The binder covers a surface made of an extended, lysine-rich strand, a pair of neighboring phenylalanines on a helix, and a patch where a tyrosine lies beside cysteine-bearing loops. This surface belongs to the target, a NIF system FeS cluster assembly NifU N-terminal domain-containing protein.

Target sequence: MKKKKNKKIGDVIGKNKGKSWLYTGIVKDHFFHPRNVLLDETNYQYDGKGIAGNPLCGDIMALWIKVDPKTQKIKDCKWRTYGCASAISATSMLSVMVTEKGGIAVKKALNLKPQQIIERLGGLPELKFHCSVLGLDALKEAINDYLKNKETK

The starting design is a 65-residue minibinder that meets the target with three strands, a helix and their connecting loops.

Starting sequence: NDEDKPWVAELITIDENGDSGPKQFLLAKTEEEADRLVERQIERTFSEFGDEPELRVRWQIYERN

The predicted pose of the binder on its target:
């Protein structure tokens, strides 16, 4: 890789250790085929940005939205994270939920509940619920960022 | 969390079919901290998918400009 400045690289293969969370096929799909991940921030134009952390595990989520000014619907939702599989899968699903079928209004998105995301994932182990809300927290901050900027204009 | 964390760790998790999760970025103050963050993330990934087919984690650590 040309970008590395010759610092350090690794490639690790894990083996089954007989331990697992009971993730659904939908959760696994969203982890290995994540939707709407922001690959390059450099030229991405957005209307609102949110950053959320999970104090229980220290994970951080960044999320960006674009909003159609005429309809007030979310027309794009991108995210990046360091997080667990449930946080990644839940945020991937959330990004689909808010942009599918022409998008949902920002004020309706503020009322989304974690259970709606969990239901779309086909369920999630209860111990993983706190990690799974990180994307929703970032989304609400992004919407509030958008509304604040809109008010000052 | 920006200027005082010049070290970057990038990780990508790949399944047996070559499909990958999102690229993850960890920022650190020192190379030693970046090493620990990578090690922790690898352990977390394998523990979450411990009964799945063999997984692969590719990672790199570098100092950003």

All structures and effects described here are computed predictions, and none has been confirmed by experiment.

## Design 1: G50I

What happens when Gly50, in a binder loop, becomes isoleucine?

G50I is predicted to be neutral, and the starting design remains the current lead. Glycine only grazes target Asn16 and Ser20, whereas isoleucine rests against that serine. Binder Gln24 also gains contact with target Tyr82, but the added packing brings no evident advantage.

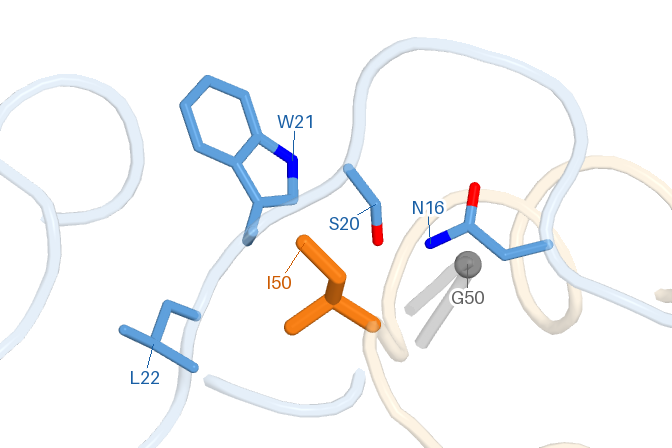
G50I near target Asn16, Ser20 and Trp21, with the old binder laid onto the new pose, the old residue in gray, the new in orange and the target's in blue. The close-ups each come from a single predicted structure, whose polar contacts are dashed; some don't hold up in repeat predictions, and the text doesn't count them.

## Design 2: L26I

Does it matter whether position 26, on the binder's second strand, holds leucine or isoleucine?

L26I is predicted to improve binding, and this design becomes the current lead. Both residues lie against target Tyr82. Isoleucine branches closer to the backbone and generally favors strands, so it may steady this segment or fit the ring better.

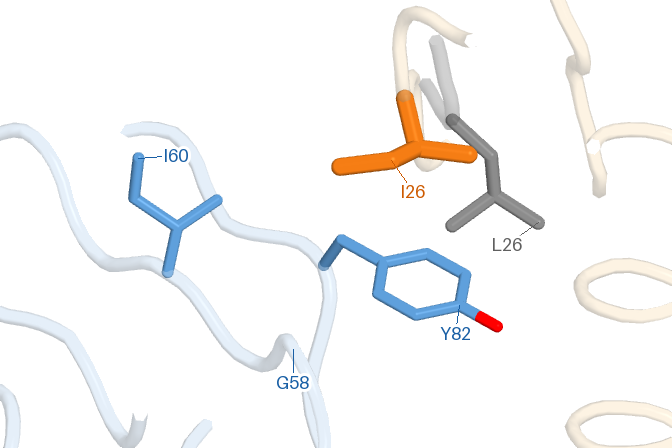
L26I with target Gly58, Ile60 and Tyr82.

## Design 3: D19T

How does threonine fare in place of the binder's loop residue Asp19?

D19T is predicted to be deleterious. Aspartate touches target His33 and hydrogen-bonds to it, an interaction that uncharged, branched threonine may not reproduce. The new complex cannot be modelled reliably, so threonine's own contacts are unknown.

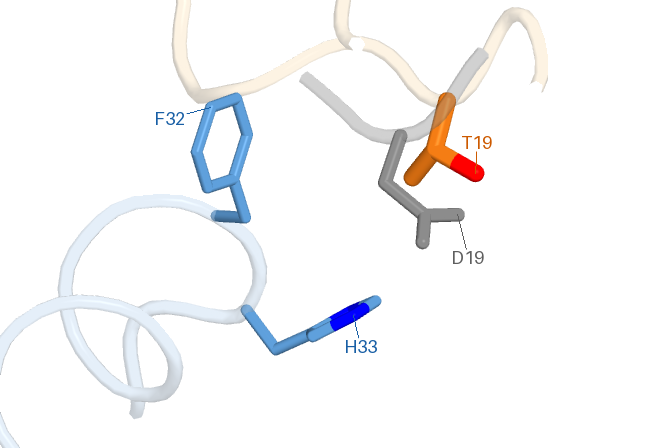
D19T with target Phe32 and His33.

## Design 4: S20I

What follows when binder Ser20, in the same loop, becomes isoleucine?

The S20I design is predicted to bind far worse than the current lead. Serine only brushes target Phe31, Phe32, His33 and Pro34, and the variant has no dependable placement. Such light contacts do not explain the large effect, although the loop may need a small or polar residue to hold its shape.

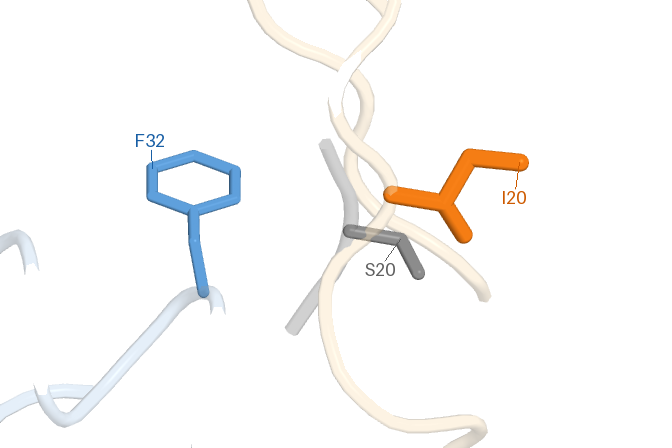
S20I with target Phe32.

## Design 5: F25L

What is the effect of exchanging Phe25, on the binder's second strand, for leucine?

F25L is predicted to impair binding. Phenylalanine lies against target Arg80, while leucine touches target Tyr82 instead, and binder Pro22 loses contact with target Val37. A flat aromatic ring probably suits the arginine better than a smaller aliphatic group does.

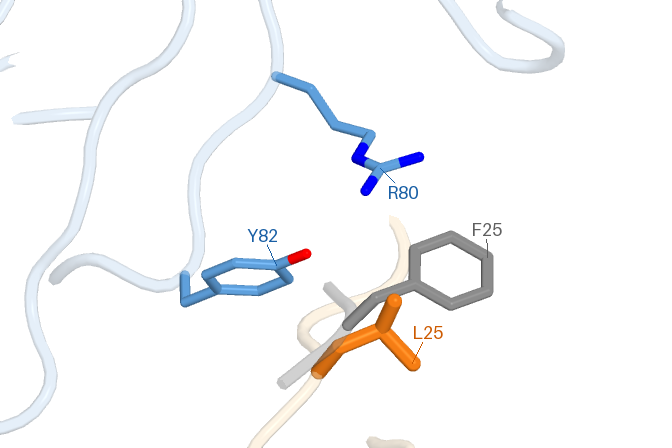
F25L with target Arg80 and Tyr82.

## Design 6: E48F

How does the design respond when Glu48, on the binder's helix, becomes phenylalanine?

E48F gives a poorer predicted binder. On the target, glutamate touches Tyr23, Cys84 and Ala85, hydrogen-bonds to the Ala85 backbone and forms a salt bridge with Lys128. Phenylalanine contacts target Val27, Ala85, Ser86, Leu124 and Lys128 but makes neither polar bond, and its packing apparently cannot replace them. Elsewhere, binder Glu16 gains a salt bridge to target Lys28, while binder Pro22 and Phe25 part from target Val37 and Arg80, respectively.

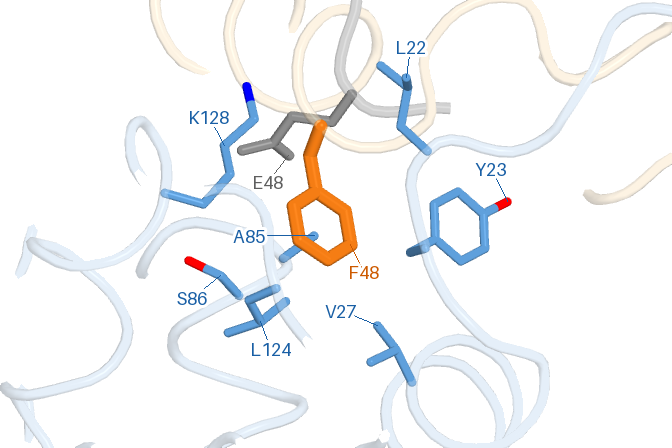
E48F with target Tyr23, Val27, Ala85, Ser86, Leu124 and Lys128.

## Design 7: R40G

What does replacing Arg40 with glycine do in the binder's helix?

R40G is predicted to be deleterious. Arginine hydrogen-bonds to the backbone of target Cys57, whereas glycine makes no lasting contact with the target. The missing bond is a likely cause, and glycine's flexibility may also loosen the helix.

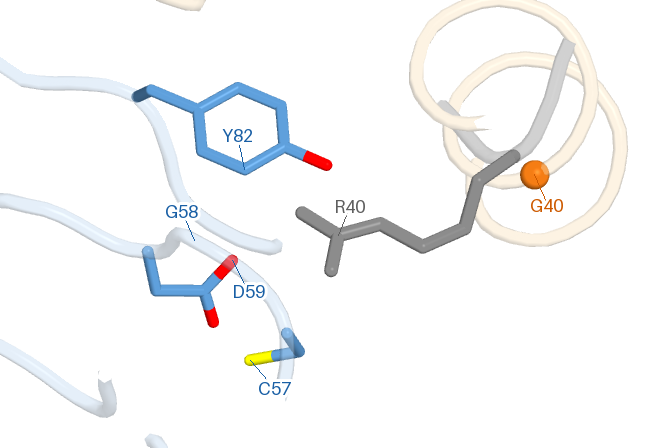
R40G with target Cys57, Gly58, Asp59 and Tyr82.

## Design 8: W59M

How does methionine compare with Trp59 on the binder's third strand?

W59M is predicted to impair binding severely. Tryptophan lies across target Lys8, Ile9 and Gly10, and its backbone pairs with that of the glycine. Its broad ring plausibly covers the space that glycine leaves open, as a slender methionine could not. The variant's structure is too uncertain to confirm this.

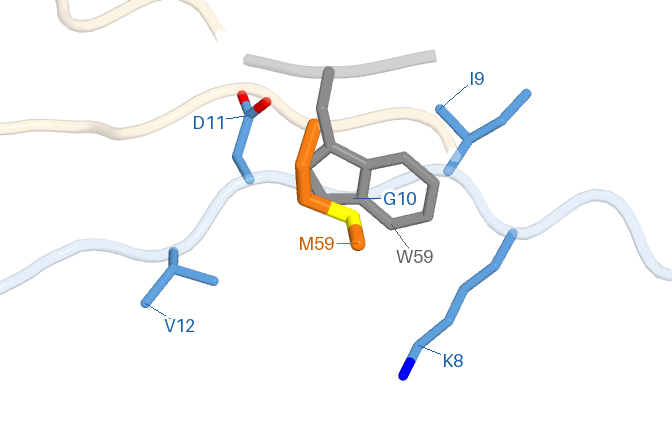
W59M with the target strand from Lys8 to Val12.

## Design 9: Q24L

What if Gln24, on the binder's second strand, becomes leucine?

The Q24L design is predicted to bind worse. Glutamine sits against target Tyr82 and Ile88 and hydrogen-bonds to the backbone of target Gly83. Leucine's position is uncertain, but its nonpolar side chain cannot form that bond, which may account for the loss.

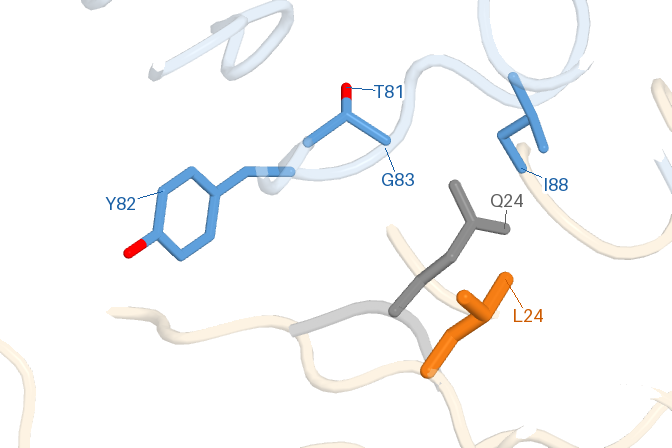
Q24L with target Thr81, Tyr82, Gly83 and Ile88.

## Design 10: P22S

What comes of putting serine in place of Pro22 in a binder loop?

P22S is predicted to impair binding. Proline nestles among target Pro34, Val37 and Ile88, of which serine reaches only Pro34. Binder Gln24 also loses its bond to target Gly83, though binder Gln60 gains contact with target Lys7. The rigid, nonpolar ring probably both fills this hydrophobic patch and positions the following strand.

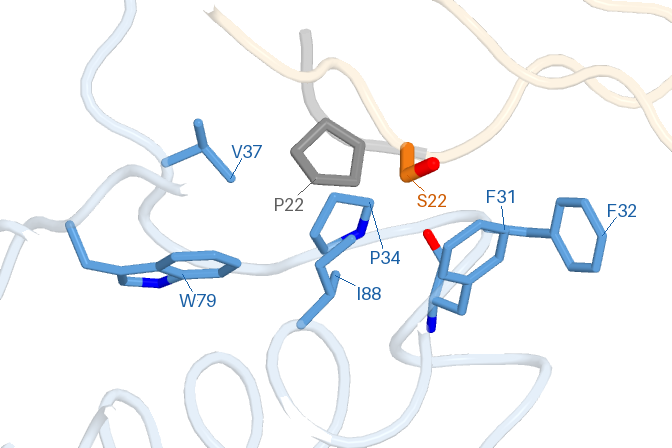
P22S with target Pro34, Val37, Trp79 and Ile88.

## Design 11: I61Y

How does tyrosine perform in place of Ile61 on the binder's third strand?

I61Y yields a poorer predicted binder. Tyrosine keeps the backbone pairing with target Lys8 and adds packing against it. Binder Glu16 gains a salt bridge to target Lys28 and binder Glu48 reaches target Ser86, while binder Arg44 loses contact with target Cys84. These mixed changes do not clearly explain the result.

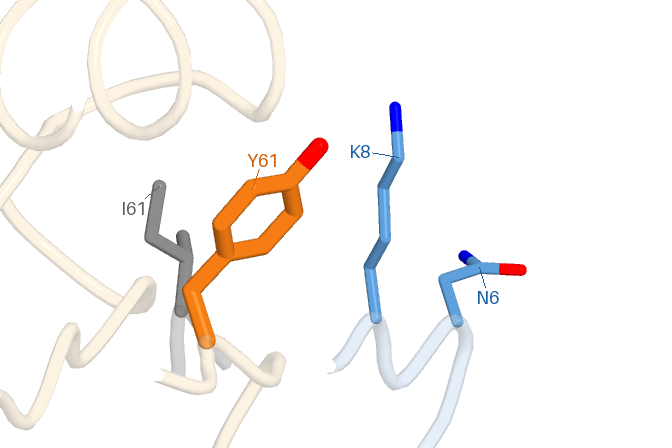
I61Y with target Asn6 and Lys8.

## Design 12: R40L

What happens when the binder's helix carries leucine in place of Arg40?

R40L is predicted to be deleterious. The bond to the backbone of target Cys57 disappears, leucine finds no stable partner, and binder Pro22 loses contact with target Val37. Since leucine suits helices and still shares glycine's outcome, the loss of arginine's long, polar side chain is the simpler explanation for both.

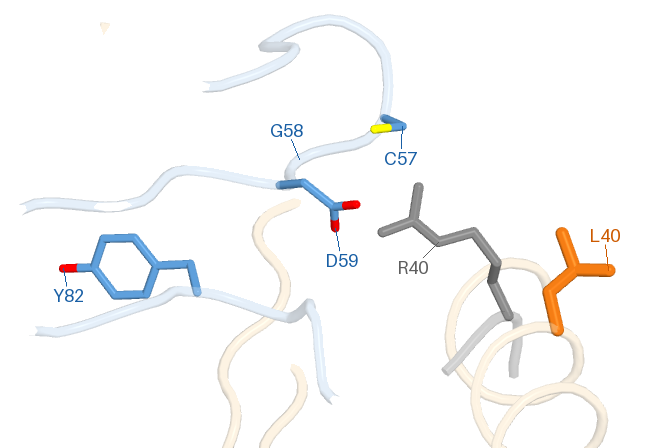
R40L with target Cys57, Gly58, Asp59 and Tyr82.

## Design 13: V57N

What is the effect of changing Val57, on the binder's third strand, to asparagine?

V57N is predicted to be beneficial and joins L26I in the current lead. Nonpolar valine and polar asparagine make the same backbone hydrogen bond with target Val12, so the contacts leave the gain unexplained.

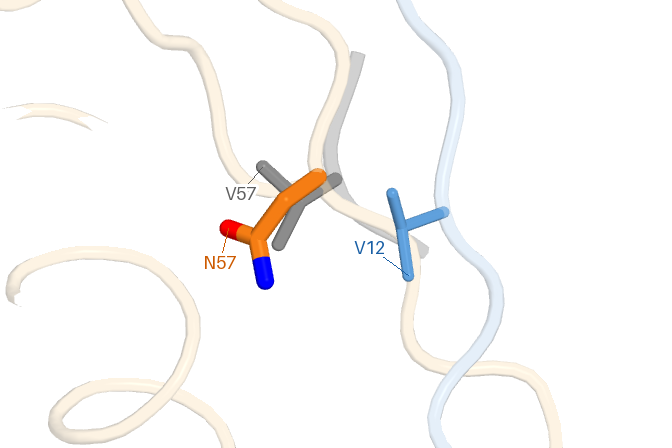
V57N with target Val12.

## Design 14: Q24W

How does tryptophan fare in place of Gln24 on the binder's second strand?

The Q24W design is a far poorer predicted binder. In the current lead, glutamine fits against target Thr81, Tyr82 and Ile88 while bonding to the backbone of target Gly83. No trustworthy arrangement emerges for tryptophan. Like leucine, it probably forfeits that bond, and its bulk may also crowd the site.

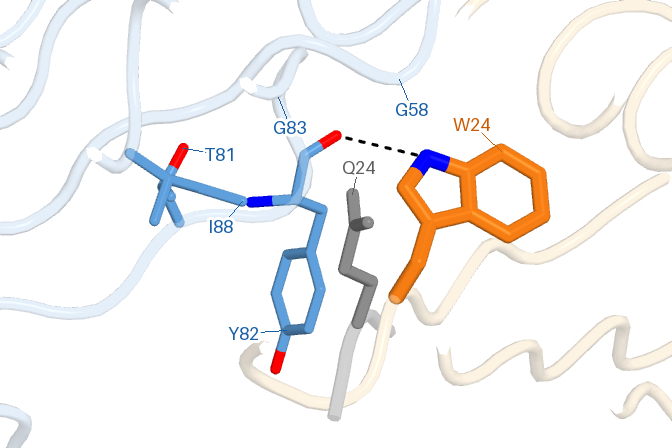
Q24W with target Thr81, Tyr82, Gly83 and Ile88.

## Design 15: Q60E

What does a negative charge do when glutamate replaces Gln60 on the binder's third strand?

Q60E is predicted to be neutral and is not carried forward. Glutamate trades a hydrogen bond to target Lys7 for a salt bridge with target Lys4, while touching target Lys7 and Ile9. Binder Asn65 also gains contact with target Lys5. One polar interaction may simply offset the other.

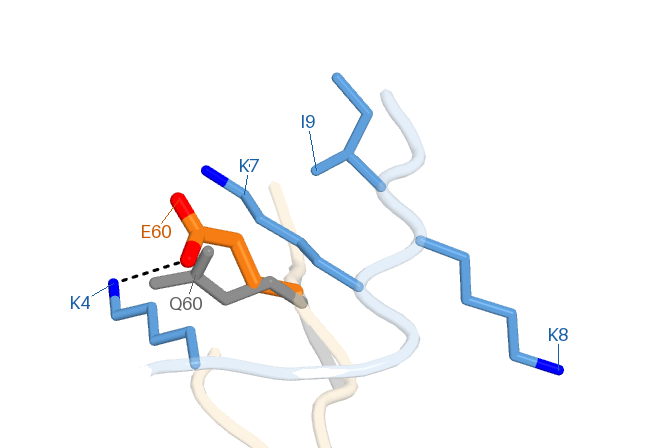
Q60E with target Lys4, Lys7, Lys8 and Ile9.

## Design 16: D15N

What follows when Asp15, in a binder loop, becomes asparagine?

D15N is predicted to improve binding and enters the current lead alongside L26I and V57N. Both residues rest against target Phe32. The substitution removes a charge while keeping nearly the same shape, and a neutral amide may be easier to accommodate beside a nonpolar ring.

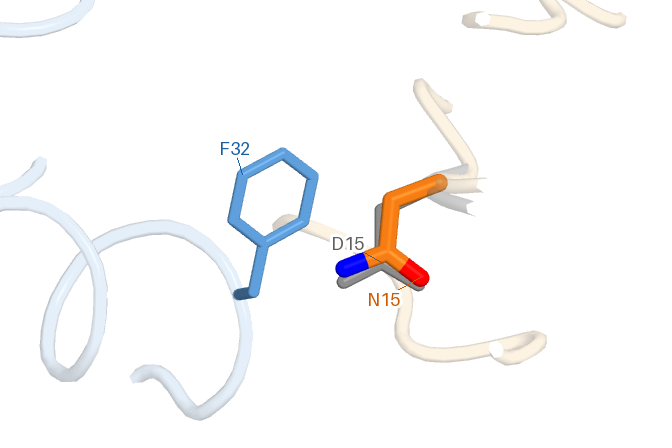
D15N with target Phe32.

## Design 17: N57V

With binder Asn15 in place, what does returning Asn57 to valine do on the third strand?

N57V is predicted to be neutral, so the current lead keeps asparagine. The backbone bond to target Val12 persists. Binder Leu11 and Glu48 gain contact with target Tyr82 and Trp21, respectively, while binder Phe49 and Glu54 lose it with target Lys28 and Ile13. Asparagine's earlier advantage may therefore depend on the surrounding sequence or reflect variation between predictions.

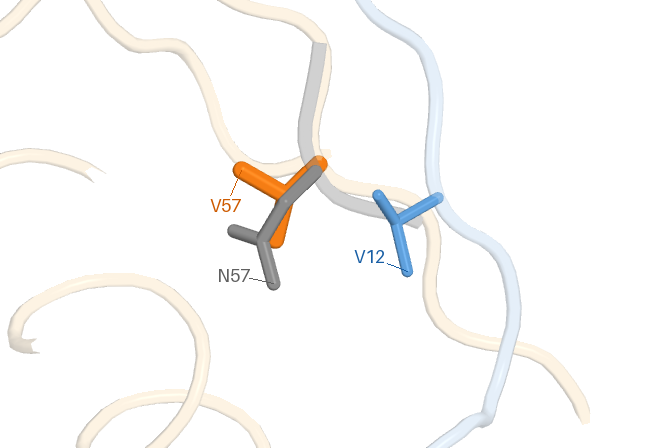
N57V with target Val12.

## Design 18: T45Y

What happens when Thr45, on the binder's helix, becomes tyrosine?

The T45Y design is predicted to bind worse. Threonine has no persistent target contact, whereas tyrosine reaches target Phe31, Cys84 and Ala85 and hydrogen-bonds to the backbone of target Gly83. Binder Glu48 gains contact with target Trp21 and Tyr23, and binder Glu54 forms a salt bridge with target Lys15.

However, binder Gln24 and Ile26 separate from target Ile88 and Ile60, respectively, and binder Phe25 loses its backbone bond with target Thr81. The large ring seems to win its contacts by displacing the second strand.

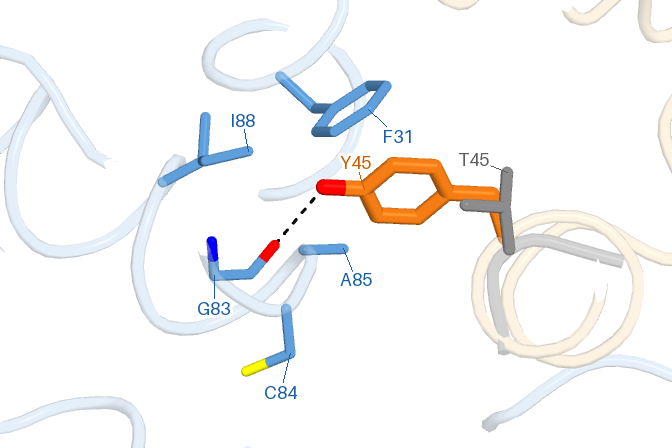
T45Y with target Phe31, Gly83, Cys84, Ala85 and Ile88.

## What the predictions favor

The best design overall is design 16, which combines L26I, V57N and D15N and is predicted to bind far better than the start.

Final sequence: NDEDKPWVAELITINENGDSGPKQFILAKTEEEADRLVERQIERTFSEFGDEPELRNRWQIYERN

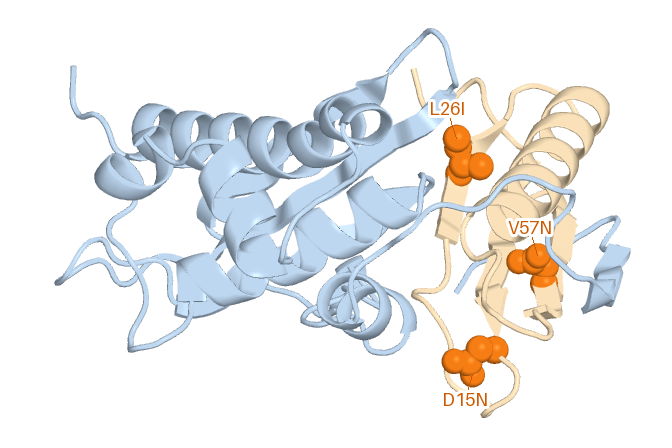
The whole final complex, with the target in pale blue, the binder in pale orange and the side chains that differ from the start as orange spheres.

The predictions favor a binder whose third strand pairs, backbone to backbone, with the target's stretch from Lys5 to Gly14. On that binder strand, the broad ring of Trp59 appears especially important, and isoleucine is preferred to tyrosine at 61. Position 57 accepts asparagine or valine, and position 60 glutamine or glutamate.

Around target Tyr82 and Ile88, the favored binder has a rigid, nonpolar Pro22, a hydrogen-bonding Gln24, an aromatic Phe25 and a branched Ile26. Its helix supplies charged side chains that also bond to the target's backbone, with Arg40 reaching target Cys57 and Asp59, and Glu48 lying by target Ala85 and Lys128. Beside target Phe32 and His33, the binder's loop does best with a neutral amide at 15, aspartate at 19 and a small serine at 20.

The predictions argue against replacing the binder's polar anchors at 24, 40 and 48 with hydrophobic residues, and against adding bulk at 20, 45 or 61, even where that creates contacts. They favor substitutions of similar size that preserve the strand pairing and the existing hydrogen bonds.